Student: What is the target, and where does the binder sit?

Tutor: It is gluconokinase from an unclassified Maricaulis, possibly just one domain of it. The site combines helices, loops and a strand, with acidic side chains beside nonpolar patches.

Student: Here is the target: MARLVVIMGVSGSGKSTLAGALAEQTGWPYLEADDFHPPENVRKMTAGQTLTDADREGWIRAMRRAIEALSDHTVIATCSALNETVRGWLVDGLDRDVSWCWLKLDETTARERVQSRAGHYMPTALVRSQFEALDPPAAAWQLDATLPLAHTLNAMKTRLLAPAAR

And the starting 76-residue minibinder: MRIRLLLANDRGDLHAARVRELEGAPPDERFVVEQLRIRNGAVRFERERMSEDDARAFVERVRASDGLFLVAYEVE

Folding the sequences together gives this model.
């Protein structure tokens, strides 16, 4: 069965860095959800406007279509995927086994990382709203976002590249 | 150095490209380039290592793509 590995979590958790490293070492394609916003969504966000549910659904379904068009056995996706609605748009009825990898980070650390990265602070409300929306799936594999990249990457490789049970 | 490029149009075509320097790599493999291309619903993902000169030429080719508009250009 083909597989989708979703690296999920809040802004500042390191999803893209982990996904890129995993993809480089495995040869698997990786897709970033933020790349799939249609131009209208990007214009809204740049203007400081809030996206509607319809805007968000169009965004996630565009990524879904790209996943469906790939024939690779394993595809990596990065997506915040904070609640069941977004996750449903991404994976409901998908002909792939889905592995949820939650790159877990507390709000204080996330705020610090987001602020230091941008050179300007991110509003506390944006970080807070992500944590308020966060409702990870019960089956998510929890990974500690405060550990060094190499540690987390090795854990993922061990689990995802394990030979069939014997 | 890290570069992110995203080009798109209103027909759903997309070219997402990422360029990242690899510390300690030989000069001819010092950069990794990843790209996702969607044209007329066909999706291709590619990854290559290349020299700095080749990576810079790659960025210029992506920026000049016919029928796509720049959506994001981020440099770190």
């Amino acid at each position: 069965m083909a597989r989708l590995v979703v690296i999920m979590g809040v802004s500042g958790s390191g999803k893209s860095t982990l996904a890129g490293a995993l993809a480089e070492q495995t040869g698997w394609p990786y897709l970033e959800a933020d790349d799939f916003h249609p131009p209208e969504n990007v214009r809204k966000m740049t203007a400081g406007q809030t996206l509607t549910d319809a805007d968000r659904e169009g965004w996630i379904r565009a990524m879904r279509r790209a996943i469906e068009a790939l024939s690779d056995h394993t595809v990596i996706a990065t997506c915040s995927a904070l609640n069941e609605t977004v996750r449903g748009w991404l994976v409901d009825g998908l002909d792939r086994d889905v592995s949820w990898c939650w790159l877990k980070l507390d709000e204080t650390t996330a705020r610090e990382r987001v602020q230091s990265r941008a050179g300007h602070y991110m509003p506390t409300a944006l970080v807070r709203s992500q944590f308020e929306a966060l409702d990870p799936p019960a089956a998510a594999w929890q990974l500690d976002a405060t550990l060094p990249l190499a540690h987390t990457l090795n854990a993922m490789k061990t689990r995802l590249l394990a030979p069939a049970a014997r | 150095m890290r570069i992110r490029l995203l080009l798109a149009n209103d027909r759903g075509d997309l070219h997402a490209a990422r360029v990242r320097e690899l510390e300690g790599a030989p000069p001819d493999e010092r950069f990794v380039v990843e790209q996702l291309r969607i044209r007329n619903g066909a999706v291709r993902f590619e990854r290559e290592r290349m020299s700095e000169d080749d990576a810079r030429a790659f960025v210029e080719r992506v920026r000049a793509s016919d029928g796509l508009f720049l959506v994001a250009y981020e440099v770190e």

How do they meet?

Tutor: The binder's strands face a surface that includes the target's E24, P29, Y30, D35, F36 and L70. All structures and binding outcomes here are computed estimates, and none has been measured. Each step mutates the binder and is compared with the baseline, the best design so far.

Student: What does A16V do, in strand 2?

Tutor: It is predicted to be tolerated, with no real change, so the baseline stays. Alanine and valine both rest against the target's D35.

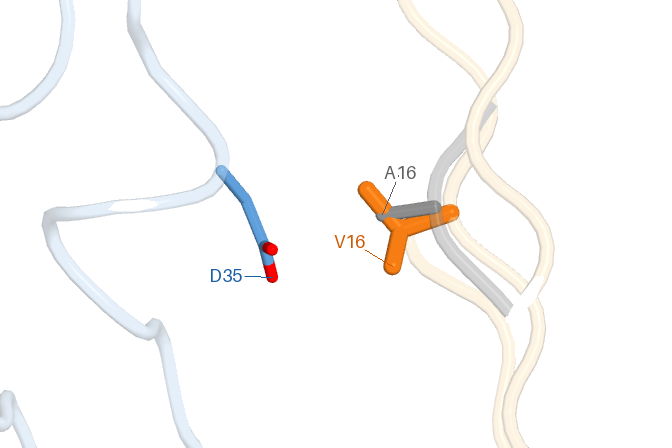
A16V beside the target's D35, with the old side chain gray, the new one orange and target residues blue. Dashes in these pictures mark polar contacts in a single prediction; the text counts only contacts that most of the models share.

Student: What about R2Q, R18N and F45I together?

Tutor: That design is predicted to bind far worse. Binder position 2 loses only a faint contact, but N18 gives up arginine's salt bridge to the target's D35. I45 touches the target's P29, L31 and L70, whereas phenylalanine lay against P29 and Y30. Either of these larger changes could be responsible.

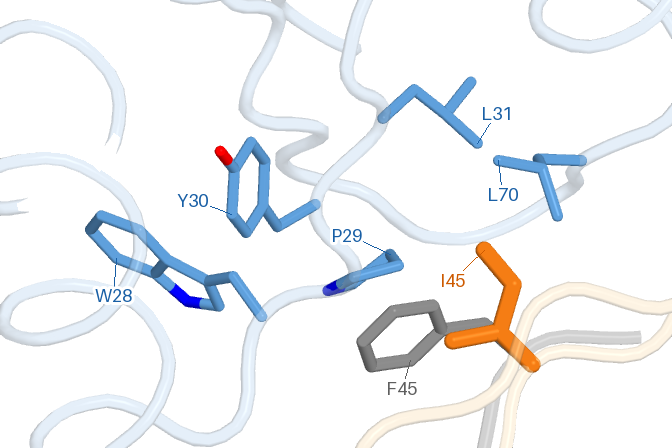
F45I with the target's W28, P29, Y30, L31 and L70.

Student: And A16V with V32S and V71Q?

Tutor: This outperforms in silico and becomes the baseline. The binder's S32, in strand 3, hydrogen-bonds to the target's E24, which valine cannot do, and its R47 gains a salt bridge there. Q71, in strand 5, trades the target's V42 for P39. Since A16V alone was neutral, the other mutations probably contribute.

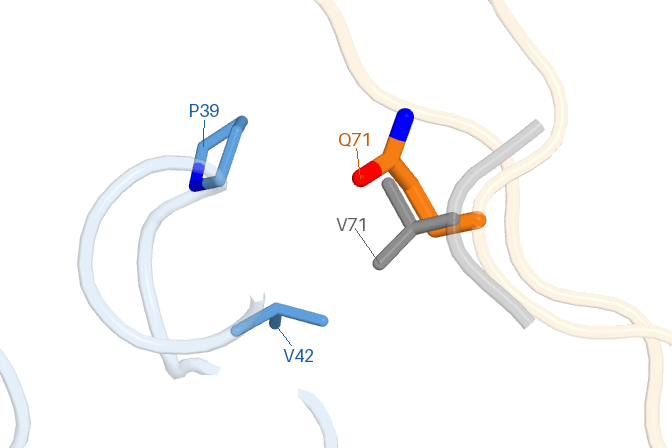
V71Q near the target's P39 and V42.

Student: Next come V16I, R20A and Q71M.

Tutor: The modelled interaction gets much weaker. The binder's I16 adds contact with the target's F36, and M71 reaches both P39 and V42. However, A20 loses arginine's light touch on the target, and the binder's S32 and L22 leave E24. Extra nonpolar contact apparently fails to compensate.

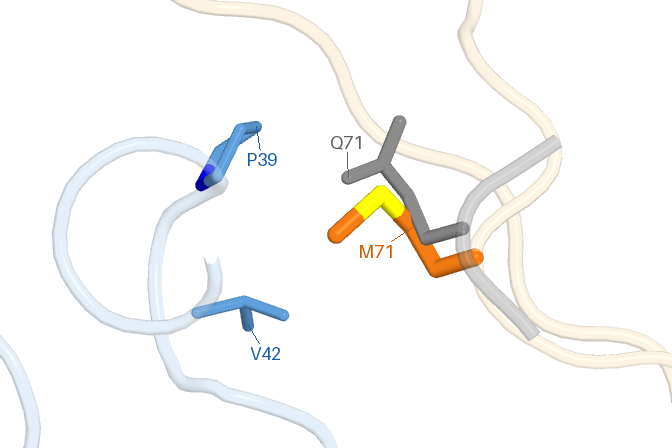
Q71M near the target's P39 and V42.

Student: How do L6A and R47W fare?

Tutor: They underperform badly in silico. The binder's R47, in strand 4, hydrogen-bonded to the target backbone at A23, G27 and W28 while pairing with E24. Tryptophan lacks that charge and array of donors, and only grazes the surface. A6 also nearly loses the target's D35, so the blame may be shared.

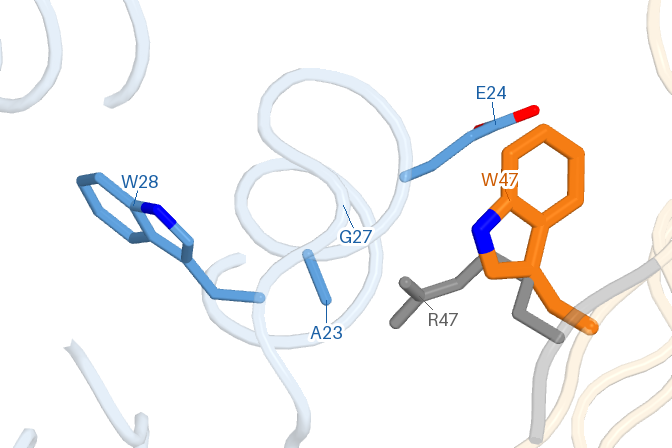
R47W with the target's A23, E24, G27 and W28.

Student: What happens with R4H and A64R?

Tutor: The pair is predicted to be advantageous, and both are carried forward. In strand 1, H4 replaces a salt bridge to the target's D35 with a hydrogen bond, and the binder's R18 gains a hydrogen bond to the backbone of the target's Y30. R64, in the binder's helix, makes no lasting contact. Histidine may leave R18 more room, but neither mutation is isolated.

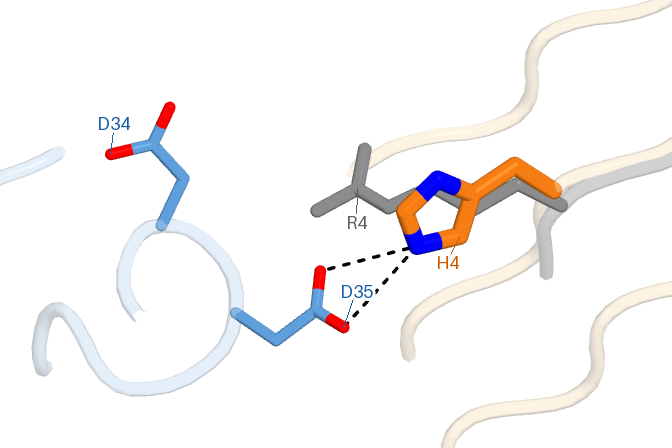
R4H beside the target's D34 and D35.

Student: And L6V with Q71V?

Tutor: The design is about as likely to bind, by the model, so the baseline stands. The binder's V6 keeps leucine's contact with the target's D35, while position 71 moves from the target's P39 back to V42.

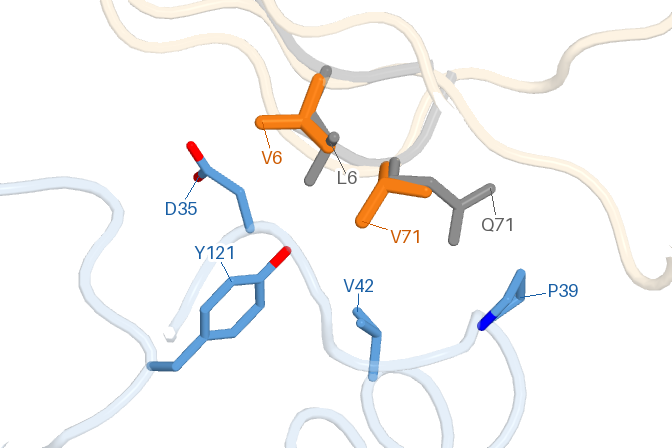
Q71V and L6V with the target's D35, P39, V42 and Y121.

Student: What does F45G do alone?

Tutor: It is predicted to be severely damaging, and the binder can no longer be placed reliably. Glycine removes the strand 4 ring that covered the target's P29 and Y30. That ring looks like an anchor, although glycine may also loosen the strand.

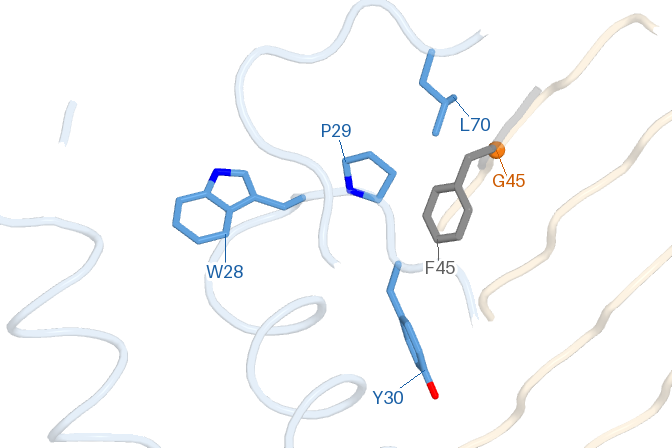
F45G with the target's W28, P29, Y30 and L70.

Student: What about L14F, V43A and E74R?

Tutor: Predicted binding is much worse. The binder's F14 still meets the target's F36, and R74 merely brushes D35. In strand 4, valine touched the target's A66, A69 and L70, but alanine misses A66. The binder's I38 picks up that contact, yet a less filled nonpolar patch remains a plausible cause.

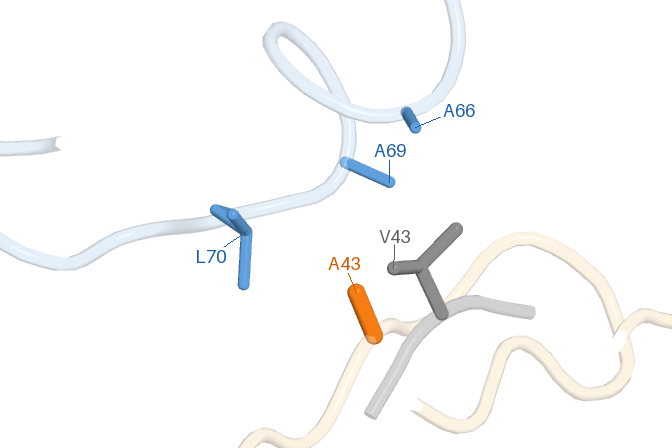
V43A against the target's A66, A69 and L70.

Student: And R20A by itself?

Tutor: It underperforms in silico. The binder's R20, in strand 2, only skims the target's G20, A21 and E24, and alanine reaches none of them. Positive charge near E24 may help even without a steady salt bridge.

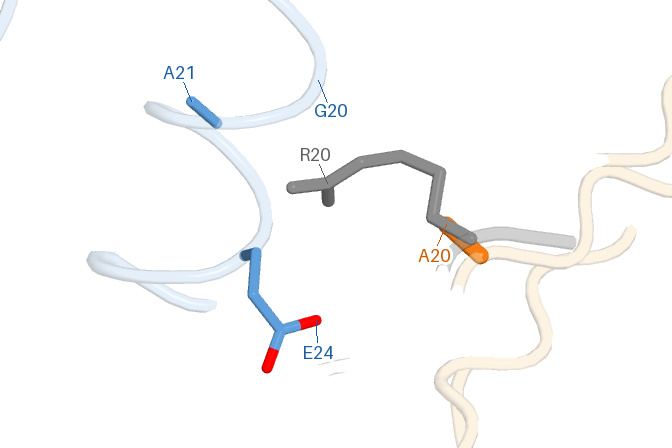
R20A near the target's G20, A21 and E24.

Student: How about L22F with V43A?

Tutor: The design is far less likely to bind, by the model. The binder's loop residue L22 rested on the target's E24, which phenylalanine hardly reaches. A43 again misses the target's A66, and the binder shifts position. A new backbone hydrogen bond from A43 to the target's A69 does not rescue it.

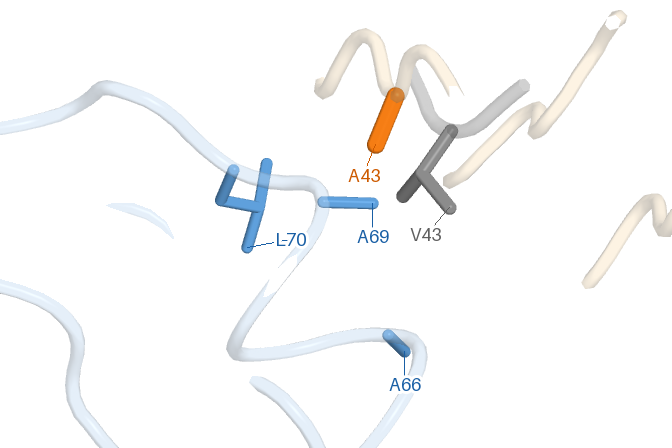
V43A with the target's A66, A69 and L70.

Student: Then L14F, F45E and R49Y?

Tutor: These are predicted to be highly damaging, leaving the binding arrangement uncertain. F45E puts a charge where a ring met the target's P29 and Y30, and R49Y removes strand 4's terminal arginine partner for the target's E24. L14F enlarges the side chain facing the target's F36. Their effects cannot be separated.

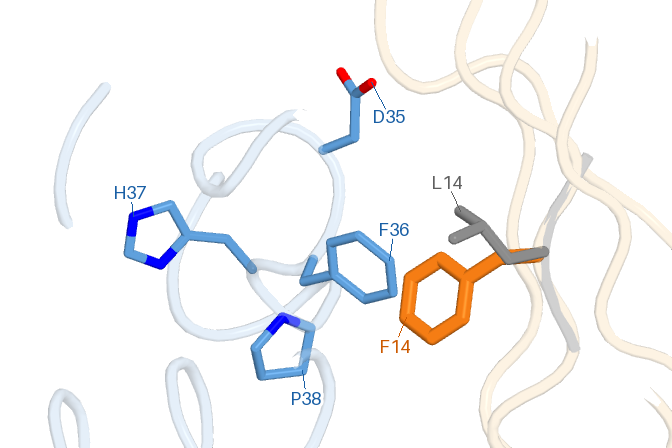
L14F laid onto the earlier design's pose, with the target's D35, F36, H37 and P38.

Student: What do N9D and R49M give?

Tutor: A far weaker modelled interaction, with no dependable placement. Methionine cannot keep the binder's R49 salt bridge to the target's E24. The binder's N9 only grazed the target's P39, but aspartate adds negative charge facing an acidic surface, which could also hurt.

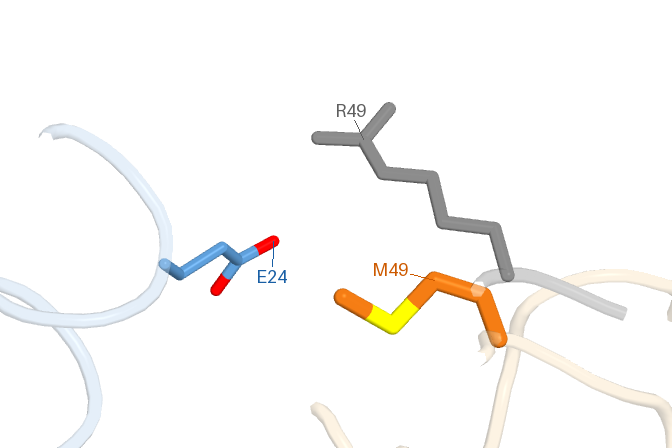
R49M near the target's E24.

Student: And S65T, in a loop?

Tutor: It is predicted to be tolerated without a gain, so it is not kept. Neither side chain has a stable contact with the target.

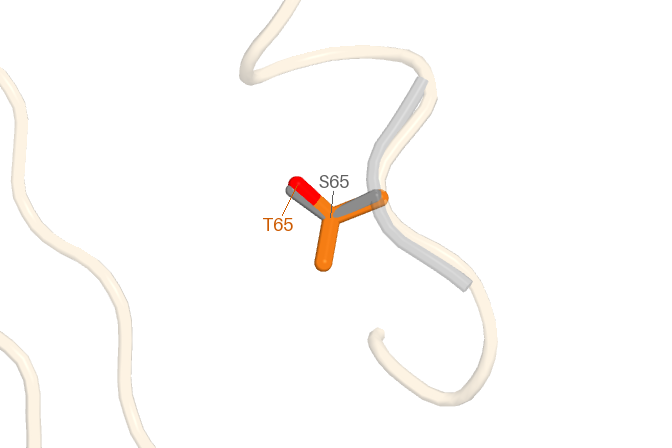
S65T, with no target residue close enough to be drawn.

Student: What about L6V alone?

Tutor: It is predicted to bind better and becomes the baseline. Valine keeps the contact with the target's D35, and the binder's R47 settles against the target's G27. The contacts do not clearly explain the gain, though valine generally suits strands. The earlier neutral pairing now suggests that Q71V cancelled this benefit.

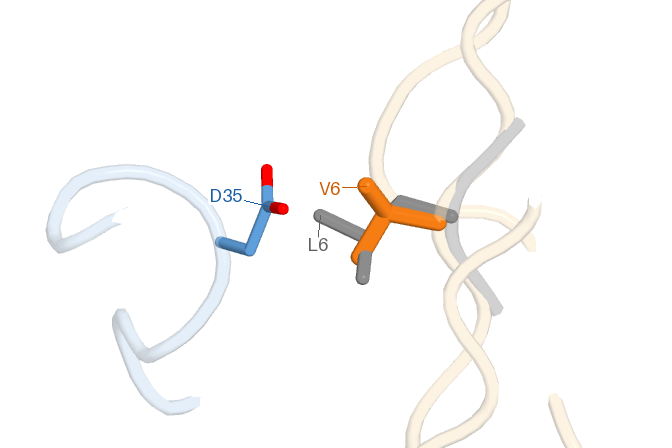
L6V beside the target's D35.

Student: And E34T with R49K?

Tutor: They underperform sharply in silico, and no trustworthy arrangement emerges. E34T, in strand 3, removes a binder acid near the target's E24, which should ease repulsion, and R49K keeps a positive charge. Lysine may not reproduce arginine's salt bridge geometry with E24, or the binder's E34 may help position nearby arginines.

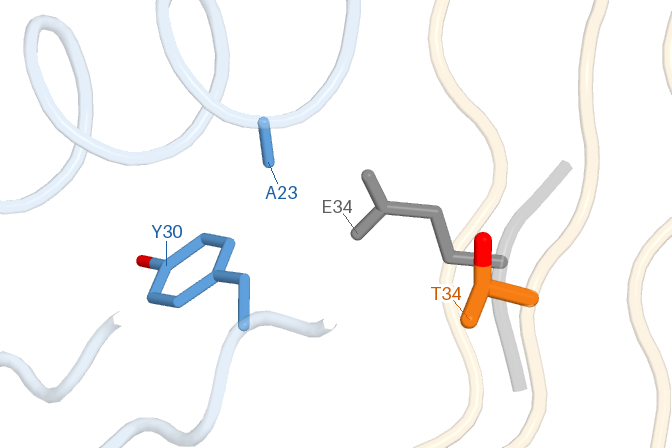
E34T laid onto the earlier design's pose, with the target's A23 and Y30.

Student: Which design is best overall?

Tutor: The one carrying R4H, L6V, A16V, V32S, A64R and V71Q: MRIHLVLANDRGDLHVARVRELEGAPPDERFSVEQLRIRNGAVRFERERMSEDDARAFVERVRRSDGLFLQAYEVE

It is predicted to bind far better than the start, with a confidently modelled interface.

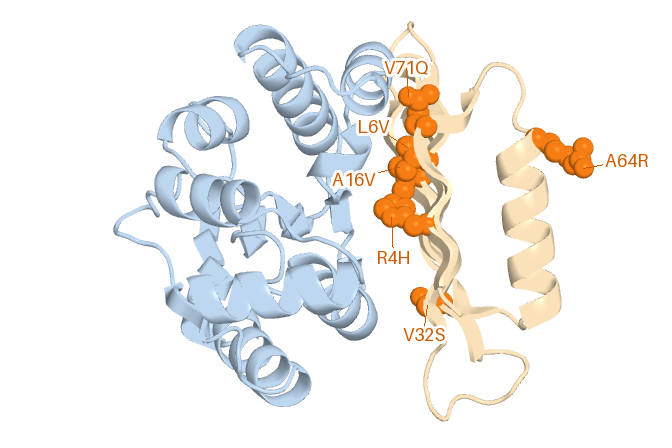
The whole final complex, with the target pale blue, the binder pale orange and side chains that differ from the start as orange spheres.

Student: So what does this target want from a binder?

Tutor: The predictions favor an aromatic F45 over the target's P29 and Y30, with binder V43 on the A66, A69 and L70 patch and binder L14 and L36 against F36.

Around the target's E24, they favor positive charge and hydrogen-bond donors: binder R47, which also engages the backbone, R49, S32 and the more peripheral R20. At the target's D35, they favor binder H4, R18 and a compact V6, while binder Q71 meets the target's P39.

They argue against stripping the ring from F45 or the charge from R20. Replacing R47 or R49, even with lysine at 49, shrinking V43 and enlarging L14 also look risky, though those mutations only appear alongside others.